Mutating an antibody Fv against a Ruminococcus DivIVA domain-containing protein

The starting design was an antibody Fv that sat across loops, strands and a helix of its target, a DivIVA domain-containing protein from Ruminococcus.

Target sequence: MQIRFANIKESLEKEEGGYTERSVLRKLEAYDMFVDFAKDPKTIAAKMLPHLERLRQLPLKRVKGGFFSKYGYSVEQVDRLIEKLDAQIMTALEGK

Starting design: VH: EVQLQQSGTVLARPGTSVKMSCKASGYISPRNIIHWVKQRPGQGLEWIGSILIDKGKANYKQKFKGKAKLTAVTSASTAYMEVNSLTNEDSAVYYCTRSNDGGVIIYWGQGTLVTVSA VL: DIQMTQTTSSLSASLGDRVTIGCRASQDIDEDLNWYQQKPDGAVRLLIYYADRLHSGVPSRFSGSGSGTHFSLTISNLEQEDIGTYFCHQDYTDIETFGSGTKLEIK

Co-folded model of the target and the binder:
Amino acid sequence: MQIRFANIKESLEKEEGGYTERSVLRKLEAYDMFVDFAKDPKTIAAKMLPHLERLRQLPLKRVKGGFFSKYGYSVEQVDRLIEKLDAQIMTALEGK
Amino acid sequence: EVQLQQSGTVLARPGTSVKMSCKASGYISPRNIIHWVKQRPGQGLEWIGSILIDKGKANYKQKFKGKAKLTAVTSASTAYMEVNSLTNEDSAVYYCTRSNDGGVIIYWGQGTLVTVSA
Amino acid sequence: DIQMTQTTSSLSASLGDRVTIGCRASQDIDEDLNWYQQKPDGAVRLLIYYADRLHSGVPSRFSGSGSGTHFSLTISNLEQEDIGTYFCHQDYTDIETFGSGTKLEIK
């Protein structure tokens, strides 16, 4: 997990007003764990889906600008990555 | 690697001014913001203000407005702080620091010791 | 300005102990709370940022928690090298503020 997210952090671009590192890492760590659970052959989709909904609701927070601009992770890149992970979970849960 | 090299120890008389420097190397961020922090002997850390080196825009804690002046030379990646009308209360170690893109102070200079004595 | 309060000014503990240092903000600062260690020689380093994120190269025995107005730094399995003074710091507002510090000694 740490090795994978270290690589992801290097690939994500920074932008003015982007998402905070804390909120991005928290949400991505949770999504990655759910991908692993969704791929387990013993997993039952109906029992997992309510937990997935709670995961979808974890907030992504923007950095606060002020006297100086602050940078966070690219909104577009993070949103696209979350959508990709969510799709992997839904695909893995099909027929379970 | 980001490094902050500060100018050397200053011995000064009351009523005079001191100007100290902070040279940043290893710059990797489009925003180069240097913060200045005061620490009197046996006391805690006190934030003075910050400056965006590229534009010379500076922000100050109210008690230091008019007392400290932050400037920068962009081409040399060097920030300066001038403290005027020195008194014994100004005897301290002064640190320069640099924040990352998210505004978190990460890098600290070695400090500049200023001693004000008659 | 936001006041940052560390009610414990000094603390003495034994090697291997778990210690917790508290910090309180005078208003809600979300998670914009950082922890710094100042060694006896004056060198300062970042330990924790955004309340609970461990800075690169800092031992995992350091951890942070809290949000809003109440925050803590925990040091597990205390080591000799942990001697120093620990400061909380807020960067929620444009005028940044350090706590008064907690000096940690090993008895």
């Amino acid at each position: 997990m740490q090795i994978r997210f270290a690589n992801i952090k290097e690939s994500l671009e920074k932008e003015e007003g982007g998402y905070t590192e804390r909120s991005v890492l928290r949400k991505l760590e949770a999504y990655d764990m759910f991908v692993d659970f969704a791929k387990d052959p013993k997993t039952i989709a109906a029992k997992m889906l309510p937990h997935l909904e709670r995961l979808r609701q974890l907030p992504l927070k923007r950095v606060k600008g002020g006297f100086f601009s602050k940078y966070g992770y690219s909104v577009e890149q993070v949103d696209r990555l979350i959508e990709k992970l969510d799709a992997q979970i839904m695909t893995a849960l099909e027929g379970k | 690697e980001v490094q902050l090299q500060q100018s050397g120890t200053v011995l000064a008389r009351p009523g005079t001014s001191v100007k100290m420097s902070c040279k940043a190397s290893g710059y990797i961020s489009p925003r180069n913001i240097i913060h200045w922090v005061k620490q009197r002997p046996g006391q805690g850390l006190e934030w003075i203000g910050s400056i965006l080196i590229d534009k010379g825009k500076a922000n100050y804690k109210q008690k230091f407005k008019g007392k400290a002046k932050l400037t920068a030379v962009t081409s040399a990646s060097t920030a300066y702080m001038e403290v005027n009308s020195l008194t014994n209360e100004d005897s301290a170690v002064y640190y320069c620091t640099r924040s990352n893109d998210g505004g978190v102070i990460i890098y600290w200079g070695q400090g500049t010791l200023v001693t004000v004595s008659a | 300005d936001i006041q940052m309060t560390q009610t414990t000014s000094s603390l003495s503990a034994s090697l291997g102990d778990r210690v917790t240092i508290g910090c309180r903000a005078s208003q809600d600062i979300d998670e914009d709370l950082n922890w710094y260690q100042q060694k006896p020689d004056g060198a300062v380093r970042l330990l924790i940022y955004y309340a609970d994120r461990l800075h690169s190269g800092v031992p995992s025995r350091f951890s942070g928690s809290g949000s809003g107005t109440h925050f803590s730094l925990t040091i597990s399995n205390l080591e000799q090298e942990d001697i120093g003074t620990y400061f909380c710091h807020q960067d929620y507002t444009d005028i940044e503020t350090f706590g008064s510090g907690t000096k940690l000694e090993i008895k």

Numbering runs sequentially along each chain. Binder residues are marked VH or VL, and unmarked residues belong to the target.

VH covered an aromatic stretch, with CDR-H1 and CDR-H2 gathered around the Phe67 and Phe68 loop and CDR-H3 hydrogen bonded to the backbone of Tyr71. VL reached the same loop through CDR-L3, but mostly faced a charged surface formed by Glu21, Arg22, Glu29 and Lys61. All structures and binding effects here were calculated, and would need experiments to confirm them.

The first variant changed VH arginine 31 to asparagine and VH asparagine 59 to phenylalanine. The original residues lay against Tyr71 and Phe67, respectively. Predicted affinity was essentially unchanged. Both replacements kept those partners, and VH Asn31 added a hydrogen bond to the Ser69 backbone. Other contacts shifted, with VH Asp101 gaining a salt bridge to Lys14 and VH Lys57 leaving Phe68, but the starting design remained the current lead.

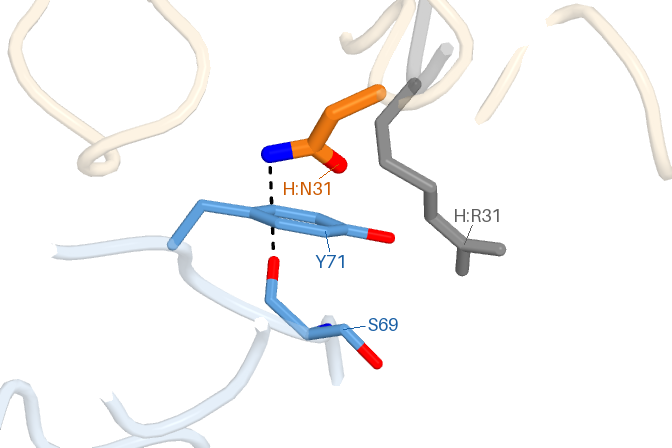
VH arginine 31 to asparagine near Ser69 and Tyr71, with the old side chain gray, the new one orange and target residues blue. Dashes in these pictures mark polar contacts in a single prediction; a bond that most other predictions lack is treated as absent in the text.

Next, VH leucine 52 to glutamine was paired with VL aspartate 52 to tyrosine. The leucine had touched Phe68, and the aspartate had formed a salt bridge with Arg22. The pair was predicted to diminish binding. No reliable pose emerged, so either the polar group beside an aromatic ring or the missing negative charge could have been responsible.

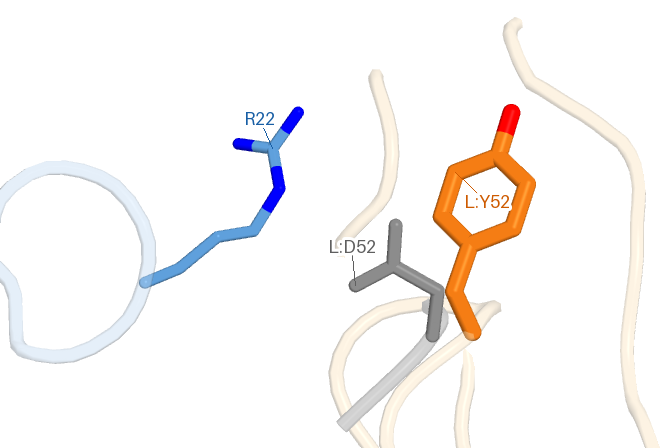
VL aspartate 52 to tyrosine beside target Arg22.

VL aspartate 30 to lysine altered a CDR-L1 residue that was salt-bridged to Lys61. Predicted affinity was lower. The complex could not be placed with confidence, but repulsion between the new lysine and Lys61 was a plausible cause.

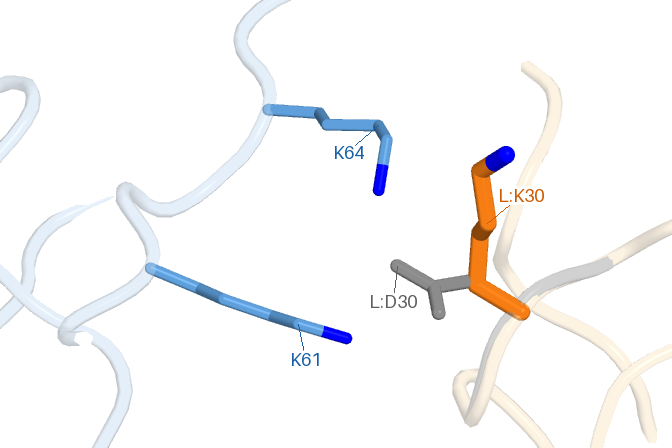
VL aspartate 30 to lysine, overlaid on the earlier pose near Lys61 and Lys64.

VH asparagine 59 to phenylalanine was then tested alone, at the CDR-H2 position next to Phe67. It made no appreciable difference to predicted binding. The ring reached both Phe67 and Phe68, so the contacts did not explain the lack of benefit.

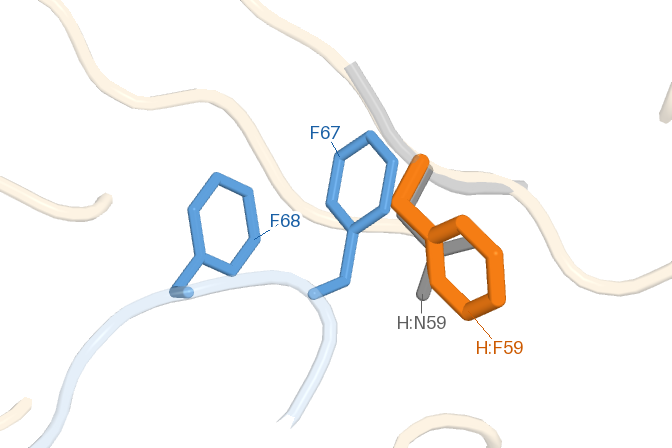
VH asparagine 59 to phenylalanine with target Phe67 and Phe68.

Another variant combined VL tyrosine 49 to leucine with VL aspartate 94 to serine. The framework tyrosine had hydrogen bonded to Glu21, while the CDR-L3 aspartate had rested on Gly66 and Phe67 and bonded to the latter's backbone. The result was a predicted loss, with uncertain geometry. Leucine lacks a hydroxyl and serine has less reach than aspartate, so either hydrogen bond may have been sacrificed.

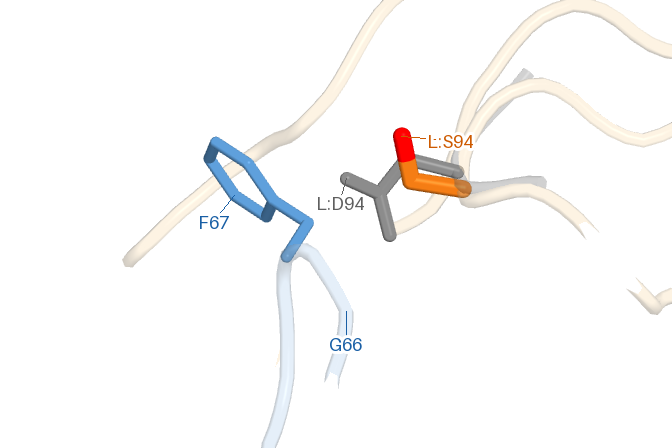
VL aspartate 94 to serine beside target Gly66 and Phe67.

VH leucine 52 to valine shortened a CDR-H2 side chain that leaned on Phe68. Predicted affinity was much lower. There was no dependable pose to inspect, but hydrophobicity alone was apparently insufficient here. Valine branches close to the backbone and may have fallen short of the ring.

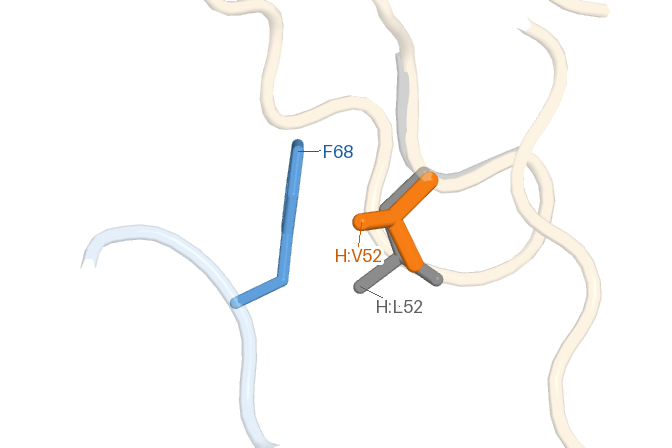
VH leucine 52 to valine, overlaid on the earlier pose beside Phe68.

VH arginine 31 to tyrosine came with VH aspartate 101 to isoleucine. Both original residues touched Tyr71, and the aspartate supplied the backbone pairing with it. A large predicted loss followed, and the binding mode was unresolved. Isoleucine can still make backbone hydrogen bonds, so altered loop shape or crowding around Tyr71 seemed possible explanations.

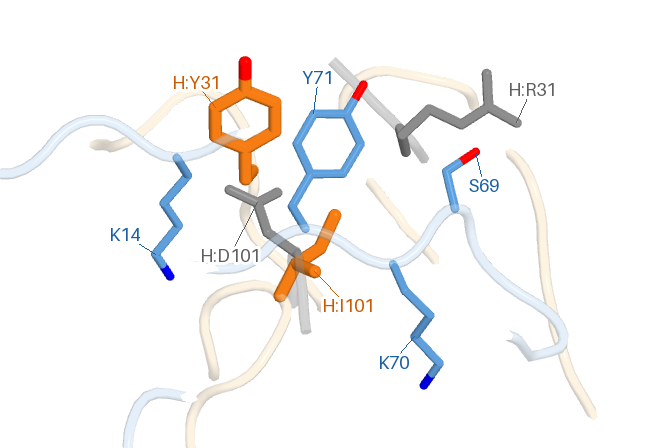
VH aspartate 101 to isoleucine and VH arginine 31 to tyrosine among Lys14, Ser69, Lys70 and Tyr71.

The next pair was VH isoleucine 51 to tyrosine and VL aspartate 94 to tyrosine. The isoleucine only grazed Phe68, whereas the aspartate held the Phe67 backbone. Together they were predicted to diminish binding sharply. No trustworthy structure resulted, though either bulky ring might have disturbed the fit around this loop.

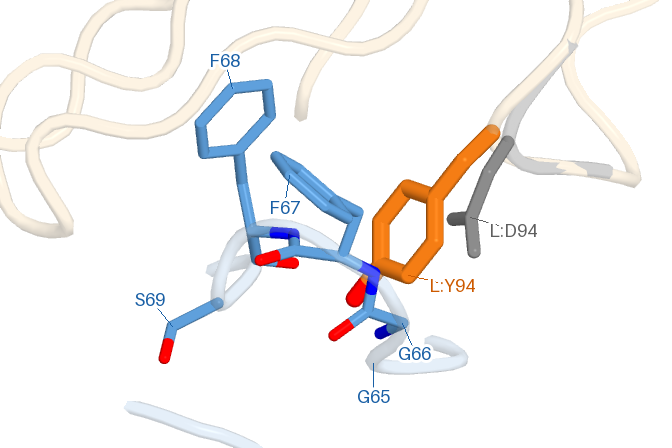
VL aspartate 94 to tyrosine, overlaid on the earlier pose along target Gly65 through Ser69.

VL aspartate 52 to tryptophan changed the CDR-L2 partner of Arg22 on its own. Predicted affinity fell, and the pose was uncertain. Aromatic rings can stack against arginine, but this result, consistent with the earlier tyrosine variant, suggested that the salt bridge was worth more.

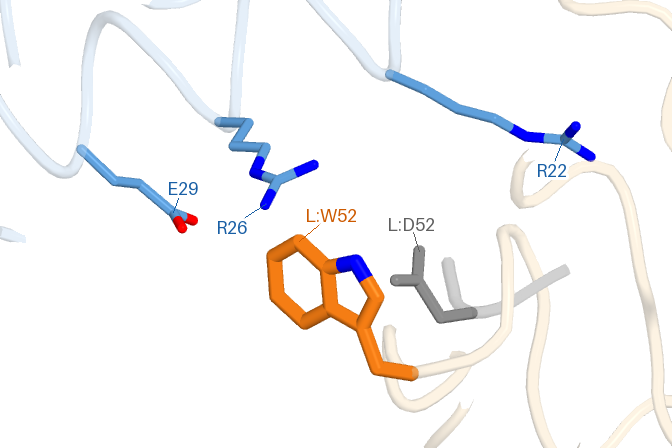
VL aspartate 52 to tryptophan near target Arg22, Arg26 and Glu29.

VH proline 30 to lysine was combined with VH asparagine 59 to methionine. The CDR-H1 proline had no consistent target contact, and the asparagine touched Phe67. This variant was predicted to boost binding and became the current lead. VH Lys30 lay against Lys14 and Tyr71, VH Met59 kept Phe67, and VH Asp101 gained packing and a salt bridge with Lys14. Broader coverage of the strands may have helped, although neither mutation was tested alone.

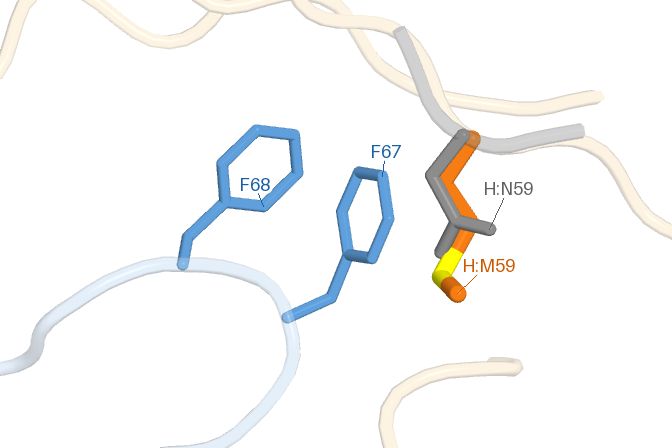
VH asparagine 59 to methionine with target Phe67 and Phe68.

On that background came VH serine 50 to aspartate and VL tyrosine 49 to aspartate, at positions touching Phe68 and Glu21, respectively. Predicted affinity was far lower, with no well-defined complex. Burying a carboxylate against phenylalanine and placing another beside glutamate could both have been costly.

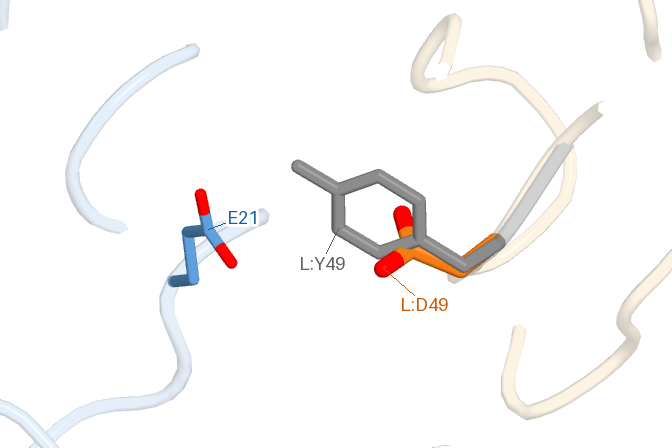
VL tyrosine 49 to aspartate, overlaid on the earlier pose beside Glu21.

VH glycine 102 to glutamate added a side chain where CDR-H3 had only brushed Lys70 and Tyr71. It gave a predicted gain and was carried forward. The glutamate reached Thr20, Glu21 and Val63 and hydrogen bonded to the Glu21 backbone. These new interactions presumably outweighed the loss of packing between VH Asp101 and Lys14.

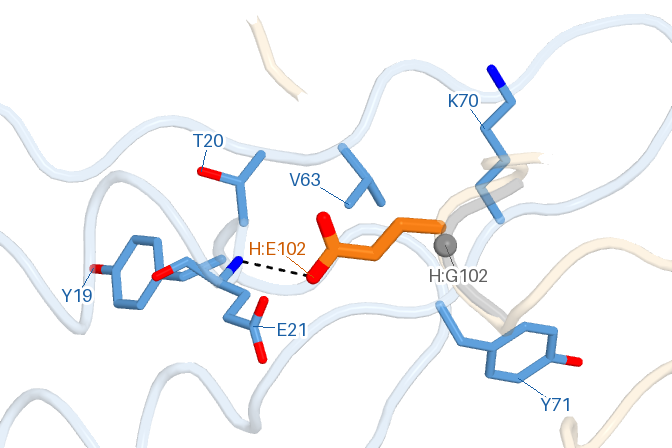
VH glycine 102 to glutamate among target Thr20, Glu21, Val63, Lys70 and Tyr71.

VH isoleucine 33 to leucine and VL tyrosine 49 to histidine then altered partners of Phe68 and Glu21. Predicted binding stayed about level, and the current lead was retained. The leucine still met Phe68, while the histidine made only marginal contact with Glu21. VL Asp91 gained a backbone hydrogen bond to Lys70, and VH Glu102 sat near the like charge of Glu21, so small effects may have cancelled.

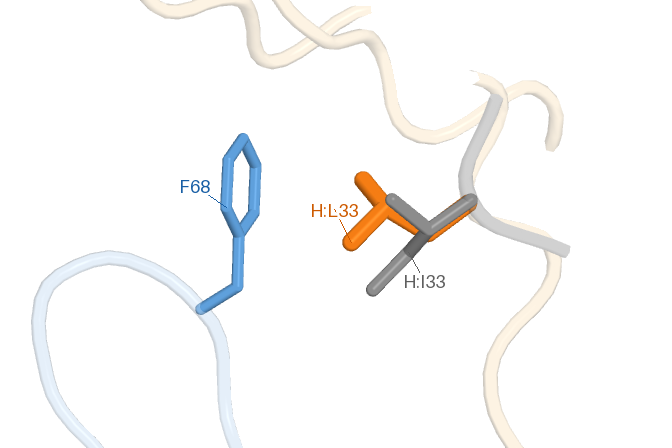
VH isoleucine 33 to leucine beside target Phe68.

VL tyrosine 49 to arginine with VL aspartate 94 to leucine replaced the hydrogen bond partners of Glu21 and the Phe67 backbone. The predicted loss was large, and no pose was convincing. Arginine could in principle have paired with Glu21, but a poor fit there, or leucine's lack of a polar group, may have dominated.

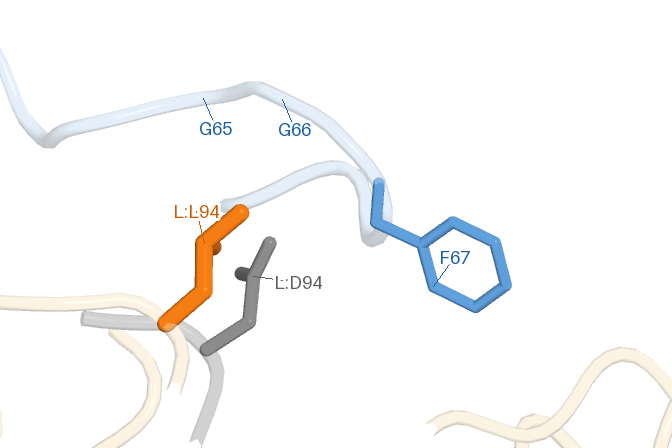
VL aspartate 94 to leucine near target Gly65, Gly66 and Phe67.

VL arginine 53 to methionine was joined by VL aspartate 91 to tyrosine. In the current lead, the arginine rested on Arg22 and Leu25, and the aspartate scarcely reached Lys70. Predicted affinity was much higher, and both mutations were kept. VL Met53 spanned Glu21, Arg22 and Leu25, while VL Tyr91 made a backbone hydrogen bond to Lys70. Elsewhere, VH Arg31 bonded to the Ser69 backbone and VH Ser50 left Phe68. Removing a positive charge beside Arg22 may have helped, but the two mutations' contributions could not be separated.

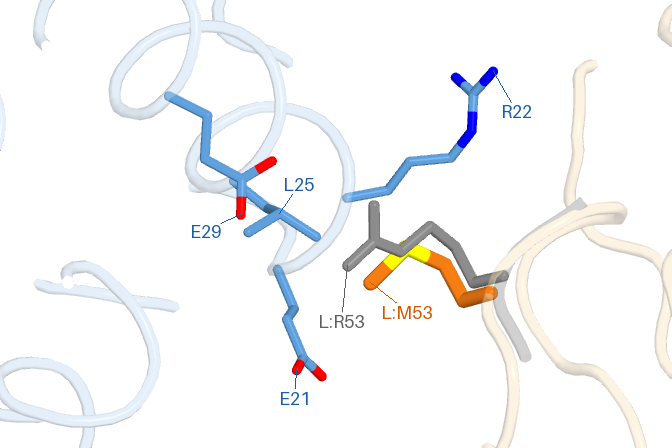
VL arginine 53 to methionine with target Glu21, Arg22, Leu25 and Glu29.

VH lysine 30 to proline, a reversion, was paired with VH glutamate 102 to asparagine. The lysine had contacted Lys14 and Tyr71, and the glutamate Thr20, Glu21 and Val63. This was predicted to diminish binding greatly. The proline touched only Tyr71, and the shorter asparagine made glancing contacts without the bond to the Glu21 backbone. Reach probably mattered at one or both positions.

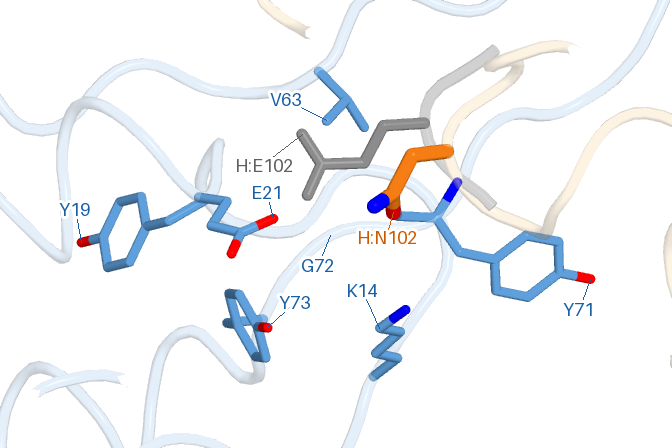
VH glutamate 102 to asparagine among target Lys14, Glu21, Val63, Tyr71 and Gly72.

VL methionine 53 to tyrosine and VL aspartate 94 to threonine changed the residues lying on the Glu21 to Leu25 helical patch and on Gly66 and Phe67. Predicted affinity dropped steeply. The tyrosine kept Arg22 and Leu25 but lost Glu21, and the threonine touched Phe67 and Phe68 without the backbone hydrogen bond. VL Glu31 and VL Tyr49 also lost packing against Arg22 and Glu21, respectively, suggesting a wider loosening of VL.

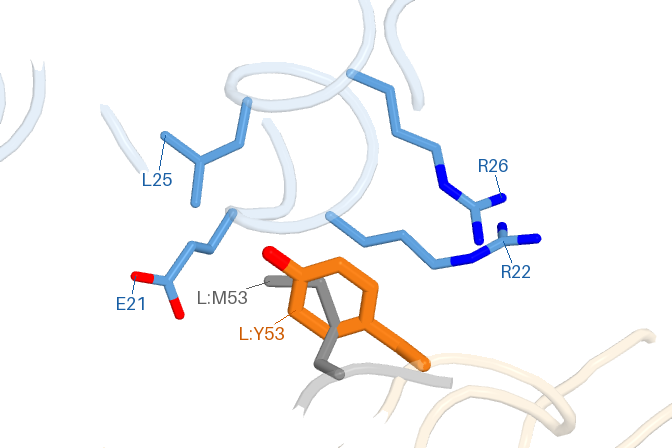
VL methionine 53 to tyrosine with target Glu21, Arg22, Leu25 and Arg26.

The best design overall carried VH proline 30 to lysine, VH asparagine 59 to methionine, VH glycine 102 to glutamate, VL arginine 53 to methionine and VL aspartate 91 to tyrosine. Its interface was confidently modelled, and its predicted affinity was much higher than the starting design's.

Final design: VH: EVQLQQSGTVLARPGTSVKMSCKASGYISKRNIIHWVKQRPGQGLEWIGSILIDKGKAMYKQKFKGKAKLTAVTSASTAYMEVNSLTNEDSAVYYCTRSNDEGVIIYWGQGTLVTVSA VL: DIQMTQTTSSLSASLGDRVTIGCRASQDIDEDLNWYQQKPDGAVRLLIYYADMLHSGVPSRFSGSGSGTHFSLTISNLEQEDIGTYFCHQYYTDIETFGSGTKLEIK

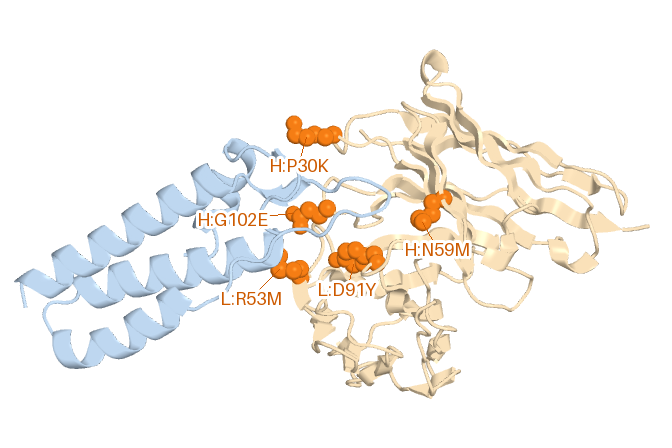
The final complex, with the target pale blue, the binder pale orange and side chains that differ from the start as orange spheres.

Around Phe67 and Phe68, the predictions favored well-fitted hydrophobic side chains: leucine at VH 52, isoleucine or leucine at VH 33, and methionine at the more tolerant VH 59. They also favored acidic residues that engaged target backbone, namely VL Asp94 at Phe67, VH Asp101 through its own backbone at Tyr71, and VH Glu102 at Glu21, the only gain traced to a single mutation. Every variant replacing VL Asp94 fared worse, though each carried a second mutation.

Facing Arg22 and Lys61, the preferred pattern was acidic residues at VL 30, 31 and 52, with a flexible, neutral methionine at VL 53 and tyrosine or perhaps histidine at VL 49 beside Glu21. VH Lys30 and VL Tyr91 each arrived as half of a favorable pair. The clearest things to avoid were shortening VH Leu52, reversing the charge at VL 30 and trading VL Asp52 for an aromatic ring. Less directly, the predictions also argued against adding polar or charged groups against Phe68.